# Substitutions in a nanobody modeled against a Eubacteriales glycosyl transferase

Target, a glycosyl transferase from Eubacteriales (possibly one domain of it): MQIKLFHKSQKELANAINTVIDQYYNDEIDEVVLKRLIFSLVKNNESKVFKDKNFTTIIKQRCGKRRLELLEKIIINEDRRCDQ

Starting binder, a 126-residue nanobody: EVQLQASGGGLVQAGGSLRLSCAASGRTSSLRVAAWFRQAPGKEREFVTAILLSGSATSYTDSVKGRFTISRDNAKNTVYLEMNSLKPEDTAVYYCATSTSALAIYRGPNGPSVYWGQGTQVTVSS

Backbone model:
Amino acid sequence: MQIKLFHKSQKELANAINTVIDQYYNDEIDEVVLKRLIFSLVKNNESKVFKDKNFTTIIKQRCGKRRLELLEKIIINEDRRCDQ
Amino acid sequence: EVQLQASGGGLVQAGGSLRLSCAASGRTSSLRVAAWFRQAPGKEREFVTAILLSGSATSYTDSVKGRFTISRDNAKNTVYLEMNSLKPEDTAVYYCATSTSALAIYRGPNGPSVYWGQGTQVTVSS
Repeated sequence: MQIKLFHKSQKELANAINTVIDQYYNDEIDEVVLKRLIFSLVKNNESKVFKDKNFTTIIKQRCGKRRLELLEKIIINEDRRCDQ
Repeated sequence: EVQLQASGGGLVQAGGSLRLSCAASGRTSSLRVAAWFRQAPGKEREFVTAILLSGSATSYTDSVKGRFTISRDNAKNTVYLEMNSLKPEDTAVYYCATSTSALAIYRGPNGPSVYWGQGTQVTVSS
């Protein structure tokens, strides 16, 4: 299933990220699908994910520590092979 | 608009240690990721390690896990690579890189948002 890639607000983006992560924790999607969806969400909304070097306050508050750690792990461990 | 200066290379015996530094200057506030790559003579540049500049997440190529540690000091706009238990196979020119996109460093070295430092030579003698 395709997801909405562009979000107008940090709140909407955080909700989309949380939904994908929660689906993974509930075994509704596997790790491959998780990584693809999260990568697409971050790539298309990067200025809403980060302010300067840090996550935006809304992303931190709404995602929470556990989801944020998983999000960081996905971002930094992206397959070096480029997906267009 | 971002300049990187890598330093700390040198000659070391196998089993030894080195600490590389990569200092950024210019418009550094929107940099989101930093990485080290290396290039041995006659080989292509390869990924070594990366860190999100938010501070907590790192990635390492398999051959350096447990021996190399990447870290950052955002107050100094500097990224470090601590290299321990060095092997002759680690001999290379080490390059630091950074980007305004957290995802760009893995997409290849030629993106307009990726900045490269000058290399620093690391030579590990047997």

Numbering is sequential along each chain, with no antibody scheme applied. All structures here are computed, so every binding effect is a prediction rather than a measurement.

The site spans two helical stretches of the target and the loops that follow them. At the start, the binder's CDR3 meets target F39, V42, K43, E46, F50, I75 and R80. CDR2 lies against target E72, I75 and I76 and reaches target K53 and N54, while CDR1 touches target F50, D52 and K53.

## Trial 1: A50G + A102F + Y106N

With A50G + A102F + Y106N included, the binder is predicted to fall far below the starting design. Beforehand, A50 in CDR2 touches target I76. In CDR3, A102 meets target F50 and makes a backbone hydrogen bond to target E46, and Y106 rests on target R80. The variant has no reliable pose. Phenylalanine may crowd its spot while the smaller residues give up contact, but the effects cannot be separated.

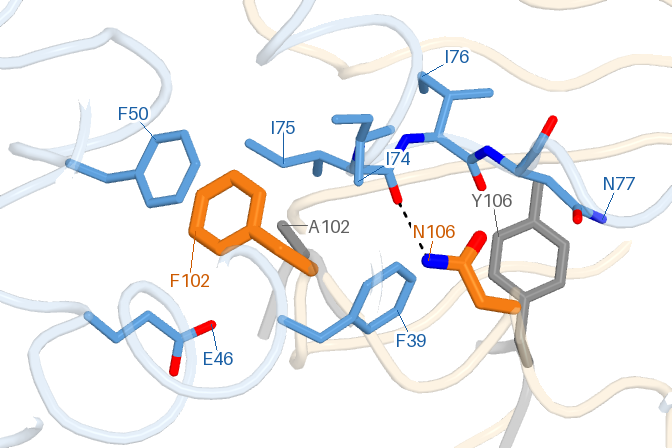
Y106N and A102F near target E46, F50 and I76, with old side chains gray, new ones orange and target residues blue. These views use one predicted model apiece and draw its polar contacts as dashes; the discussion ignores those that don't recur across predictions.

## Trial 2: L52Q

The L52Q variant versus the running best: the variant is predicted to bind far more weakly. L52 in CDR2 sits against target E72, I75 and I76, and with glutamine the model finds no convincing placement for the binder. A polar amide probably suits the two isoleucines poorly.

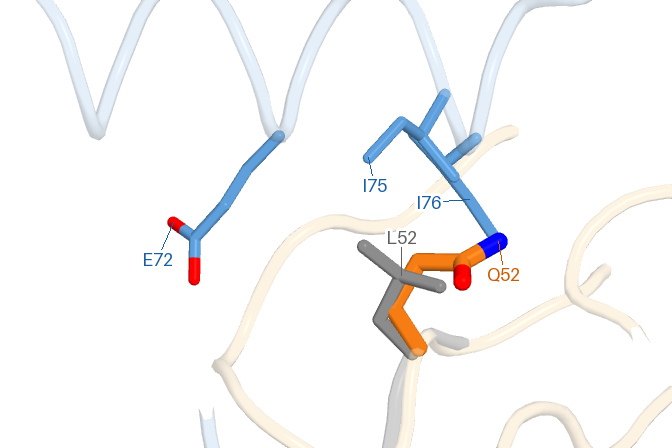
L52Q, with the variant laid onto the earlier design's pose, beside target E72, I75 and I76.

## Trial 3: S54A + Y106K + P112N

Note on S54A + Y106K + P112N: predicted binding goes up, and all three carry forward. In CDR2, S54 touches only target N54, whereas alanine also reaches target F50 and F55, plausibly because a methyl group suits these rings better than a hydroxyl. Binder residue 106 moves from target R80 to N77, and CDR3 residue 112 has no lasting contact in either form.

The backbones of binder S56 and A57 gain hydrogen bonds to target E72, and binder L52 trades target I76 for F50. The credit belongs to the set.

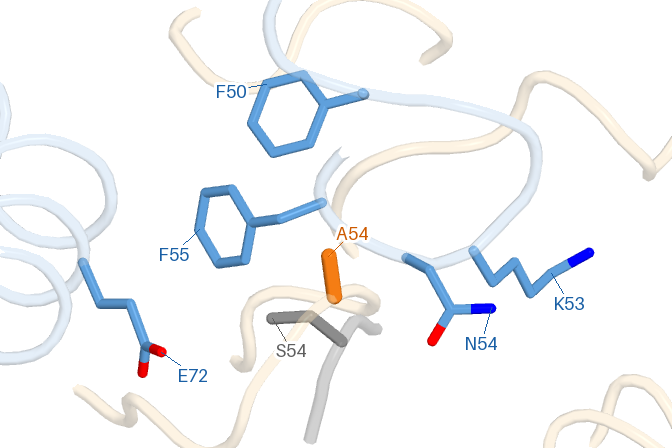
S54A among target F50, N54 and F55.

## Trial 4: L52F + S59R

When introduced into this binder, L52F + S59R is predicted to impair binding severely. Phenylalanine keeps leucine's contacts with target F50, F55 and E72 but loses I75. Also in CDR2, arginine gives up serine's hydrogen bond to target N77 and forms a salt bridge with target D79. Binder L53 and A54 lose target K53 and F55, respectively, suggesting that the added bulk displaces the loop.

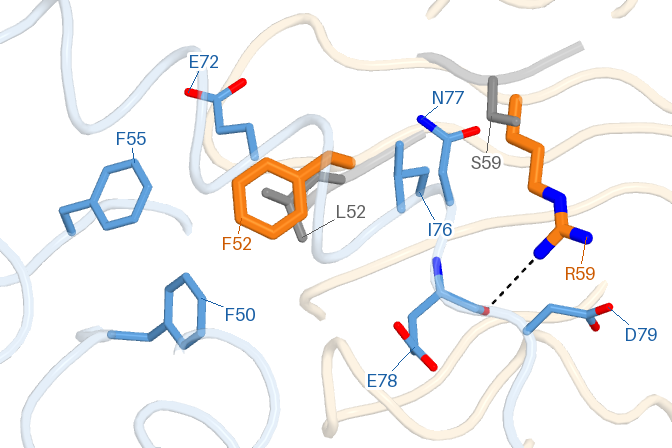
L52F and S59R with target F50, F55, E72, N77 and D79.

## Trial 5: I51D + L103Y

As long as I51D + L103Y is included, the binder is expected to track the running best closely, and the pair is not kept. CDR2 residue 51 only grazes target I76 in either form. In CDR3, tyrosine covers the same target residues as leucine: F39, V42, K43, I75 and E78. This patch apparently has room for a ring. Elsewhere, binder R32 gains a salt bridge with target E46, while CDR1 loses hydrogen bonds to target D52 and K53.

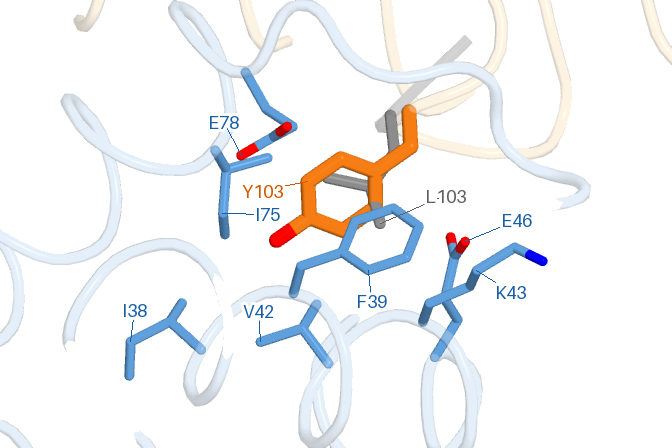
L103Y against target F39, V42, K43, I75 and E78.

## Trial 6: L31K + A57T + T58I

The L31K + A57T + T58I variant versus the running best: modeled binding is much weaker. L31 in CDR1 and T58 in CDR2 have only marginal contacts, whereas A57 lies against target E72 and I76 and hydrogen-bonds to E72 through its backbone. No dependable pose emerges. Branched threonine may crowd position 57, though it is not tested alone.

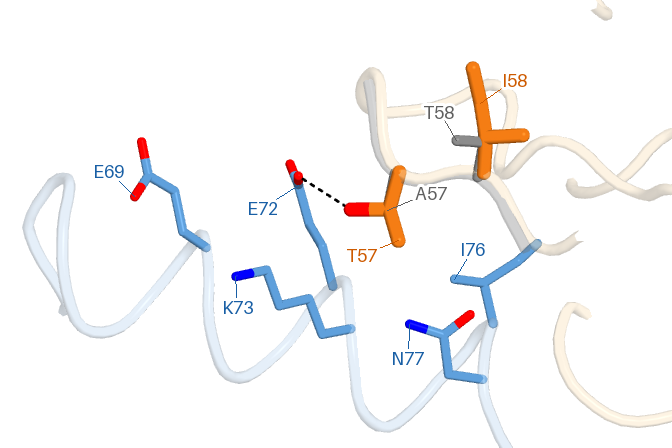
A57T and T58I near target E72, K73 and I76.

## Trial 7: A57N

Note on A57N: predicted binding goes down. Asparagine hydrogen-bonds to target E72, but alanine's backbone bond to E72 and its contact with target I76 disappear. So does the backbone bond from binder S56. A small side chain seems to let this stretch of CDR2 lie close to the helix.

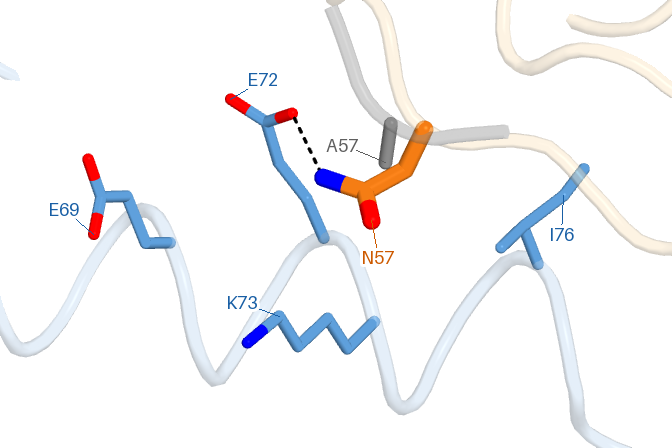
A57N beside target E72 and I76.

## Trial 8: I105L

When introduced into this binder, I105L has essentially no effect on predicted binding, and it is not kept. This CDR3 isoleucine has no persistent target contact, and leucine merely brushes target D79. Exchanging similar side chains at the periphery appears to matter little.

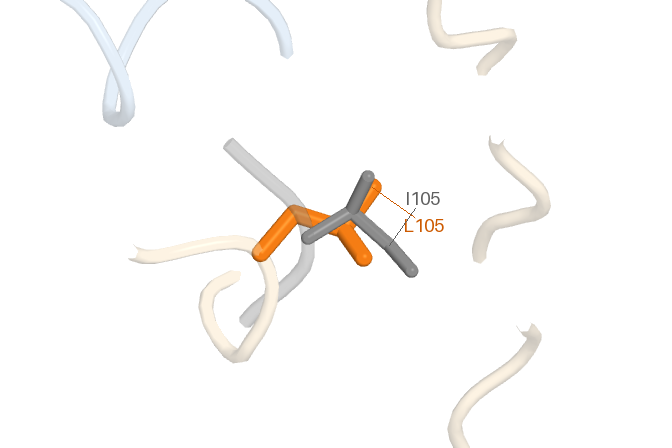
I105L, with no target residue close enough to be drawn.

## Trial 9: V114A

With V114A included, the binder is predicted to outbind the running best, so the substitution carries forward. Neither valine nor alanine at this CDR3 position holds a contact with the target. However, binder K106 gains target D79 and binder R107 gains target R81. The effect may be indirect, through the way the loop settles.

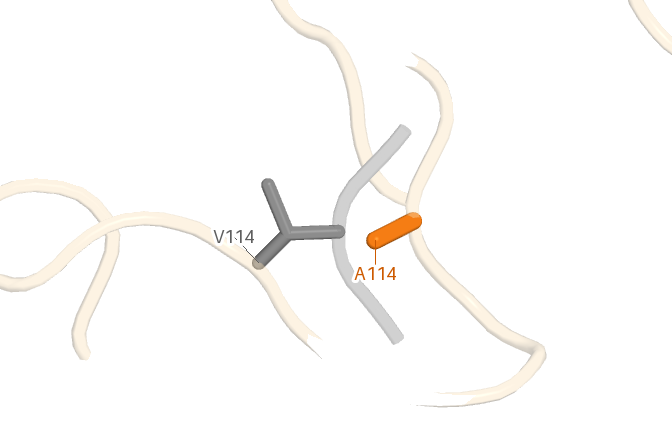
V114A, with no target residue within drawing range.

## Trial 10: A54Q

The A54Q variant versus the running best: the variant is expected to bind far more weakly. Binder A54 nestles among target F50, N54 and F55, and glutamine leaves the binder without a credible pose. It is probably too long and polar for this niche.

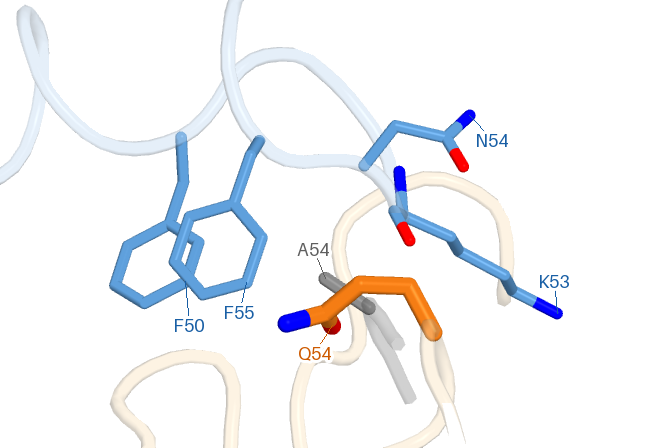
A54Q with target F50, N54 and F55.

## Trial 11: A54S + I105L + K106F

Note on A54S + I105L + K106F: computed binding goes down. Serine retains target N54 but loses both phenylalanines, and binder residue 105 stays peripheral. F106 gives up lysine's hydrogen bond to target N77 and contact with D79, and only skims target R80. The backbone bonds from binder S56 and A57 to target E72 also vanish. This largely reverses the contact changes of trial 3. Since I105L is neutral in trial 8, positions 54 and 106 are the likelier causes.

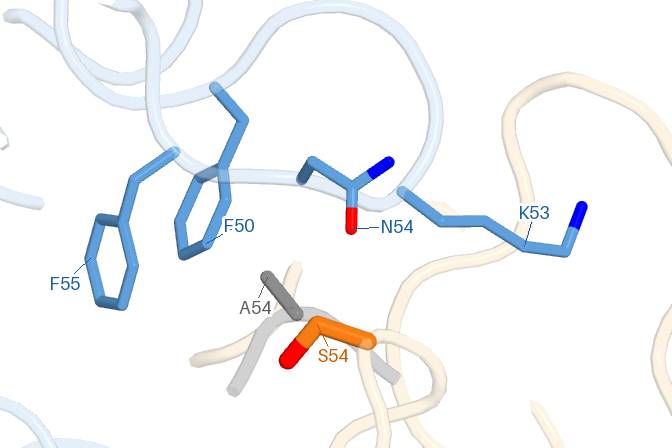
A54S next to target F50, N54 and F55.

## Trial 12: V33A + L53W

When introduced into this binder, V33A + L53W improves predicted binding, and both carry forward. In CDR1, alanine drops valine's faint contact with target I76. In CDR2, tryptophan keeps leucine's contact with target K53, perhaps offering a broader face to the lysine's aliphatic stem. Binder R32 gains a salt bridge with target E46, binder L52 trades target F50 for I76, and binder K106 loses target D79. Neither substitution is isolated.

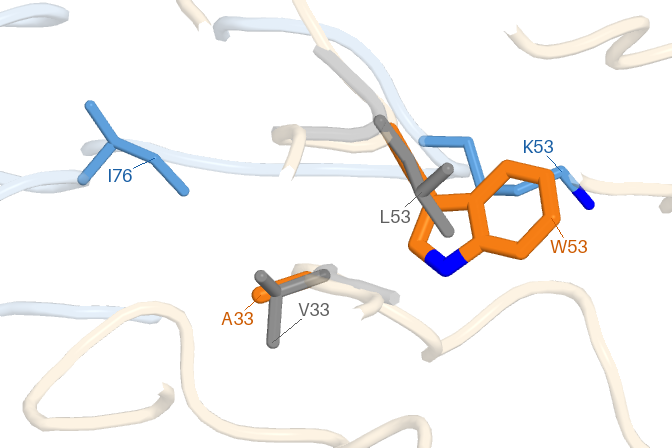
L53W and V33A with target K53 and I76.

## Trial 13: K106T

As long as K106T is included, the binder is predicted to underperform the running best. Lysine reaches target N77, whereas the shorter threonine only grazes target I76 and D79. The salt bridge from binder R32 to target E46 also goes. Reach and positive charge may both help near target E78 and D79.

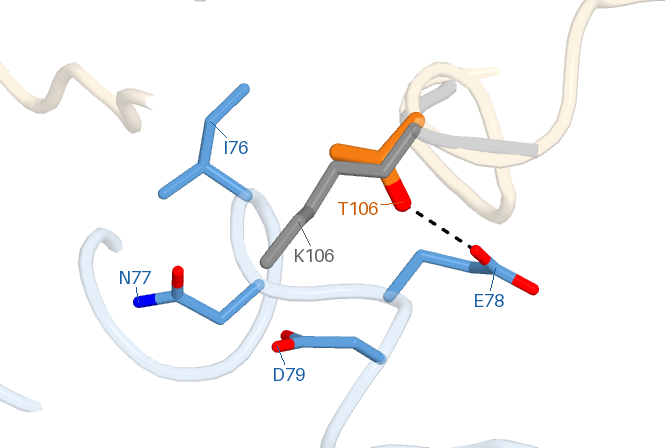
K106T near target I76, N77, E78 and D79.

## Trial 14: A50Y + K106R

The A50Y + K106R variant versus the running best: predicted binding is far weaker. Tyrosine still touches target I76, and arginine exchanges lysine's contact with target N77 for a hydrogen bond to the I76 backbone. Binder L52 and S56 lose target E72, and binder T28 loses its bond to target K53. A large ring at position 50 may push CDR2 away, though arginine could contribute too.

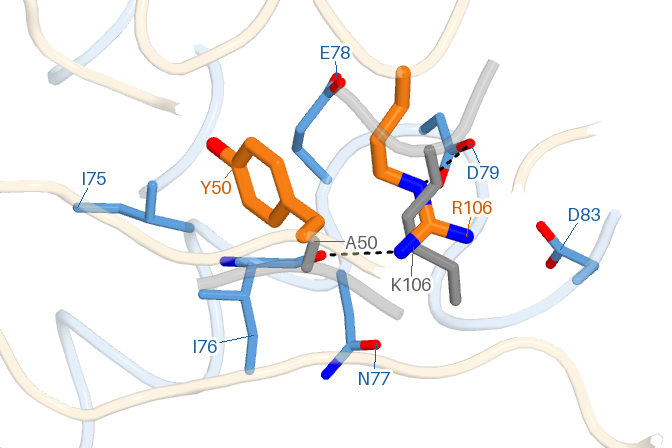
K106R and A50Y around target I76, N77 and D79.

## Trial 15: S101K + R107Q

Note on S101K + R107Q: predicted binding stays about level, and the pair is not kept. In CDR3, K101 gives up serine's hydrogen bond to target E46 and touches target C82. Q107 loses arginine's bond to the target D79 backbone but contacts D79 and R81. Binder K106 gains a salt bridge with target D79 as binder R32 loses its own with target E46, so gains and losses may cancel.

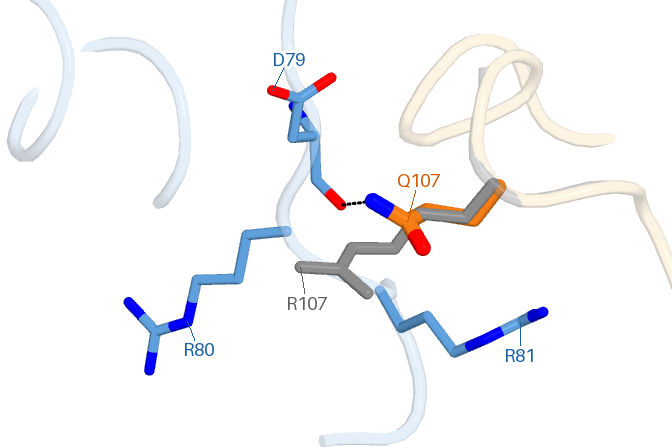
R107Q beside target D79, R80 and R81.

## Trial 16: R32K + L52A

When introduced into this binder, R32K + L52A sharply impairs modeled binding. In CDR1, lysine keeps target F50 but loses arginine's salt bridge with target E46. Alanine gives up leucine's hold on target E72, I75 and I76, leaving a faint touch on I76. The bridge also disappears in trial 15 without a net cost, which points toward the missing leucine without proving it.

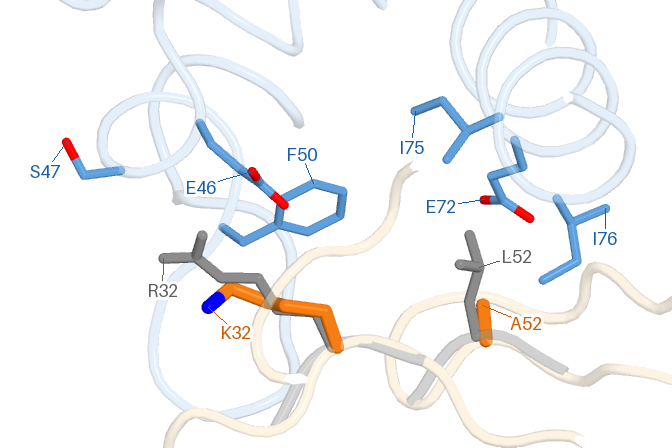
R32K and L52A with target E46, F50, E72, I75 and I76.

## Trial 17: L103V + A104T + K106E

With L103V + A104T + K106E included, the binder is predicted to fall far short of the running best. Valine retains leucine's contacts with target F39, V42 and K43. T104 loses alanine's marginal contacts, and E106 no longer reaches target N77. Binder R107 slips from target D79, and binder R32 from target E46. Repulsion between the new glutamate and target E78 and D79 is plausible, but the three CDR3 changes are not separated.

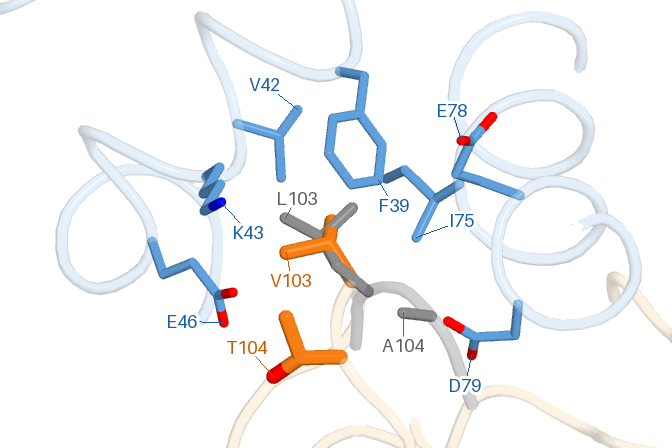
L103V and A104T near target F39, V42, K43 and E78.

## The final design

The overall best comes from trial 12 and carries V33A + L53W + S54A + Y106K + P112N + V114A. It is predicted to bind far better than the start, with a confidently modeled interface.

Final sequence: EVQLQASGGGLVQAGGSLRLSCAASGRTSSLRAAAWFRQAPGKEREFVTAILWAGSATSYTDSVKGRFTISRDNAKNTVYLEMNSLKPEDTAVYYCATSTSALAIKRGPNGNSAYWGQGTQVTVSS

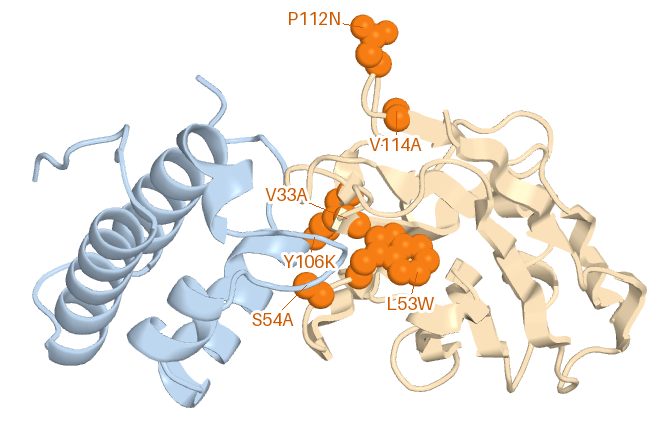
The whole final complex, with the target pale blue, the binder pale orange and side chains that differ from the start as orange spheres.

## What this target wants from a binder

The predictions favor a close-fitting CDR2. Binder position 52 does best with leucine against target I75 and I76, as every variant with a polar, aromatic or smaller replacement fares far worse. Alanine suits position 54, beside target F50 and F55, and position 57, where the binder's backbone bonds to target E72. Larger polar side chains are disfavored at both. The best design also has A50 and S59 on target I76, and W53 on target K53, though their separate contributions are untested.

In CDR3, the models support a small residue at 102 near target E46 and F50, tentatively, and a sizable hydrophobic or aromatic one at 103 over target F39, V42 and K43. Lysine is the favored residue at 106, beside target N77, while variants with shorter, acidic or arginine replacements all score lower in the predictions. Alanine at 114 is predicted to help without touching the target.

Binder R32 bridges to target E46 in the final design, but a new salt bridge or hydrogen bond does not by itself ensure a predicted gain. Above all, the predictions favor avoiding bulk or polarity that disturbs the fit of CDR2 against target F50, F55, E72 and I76.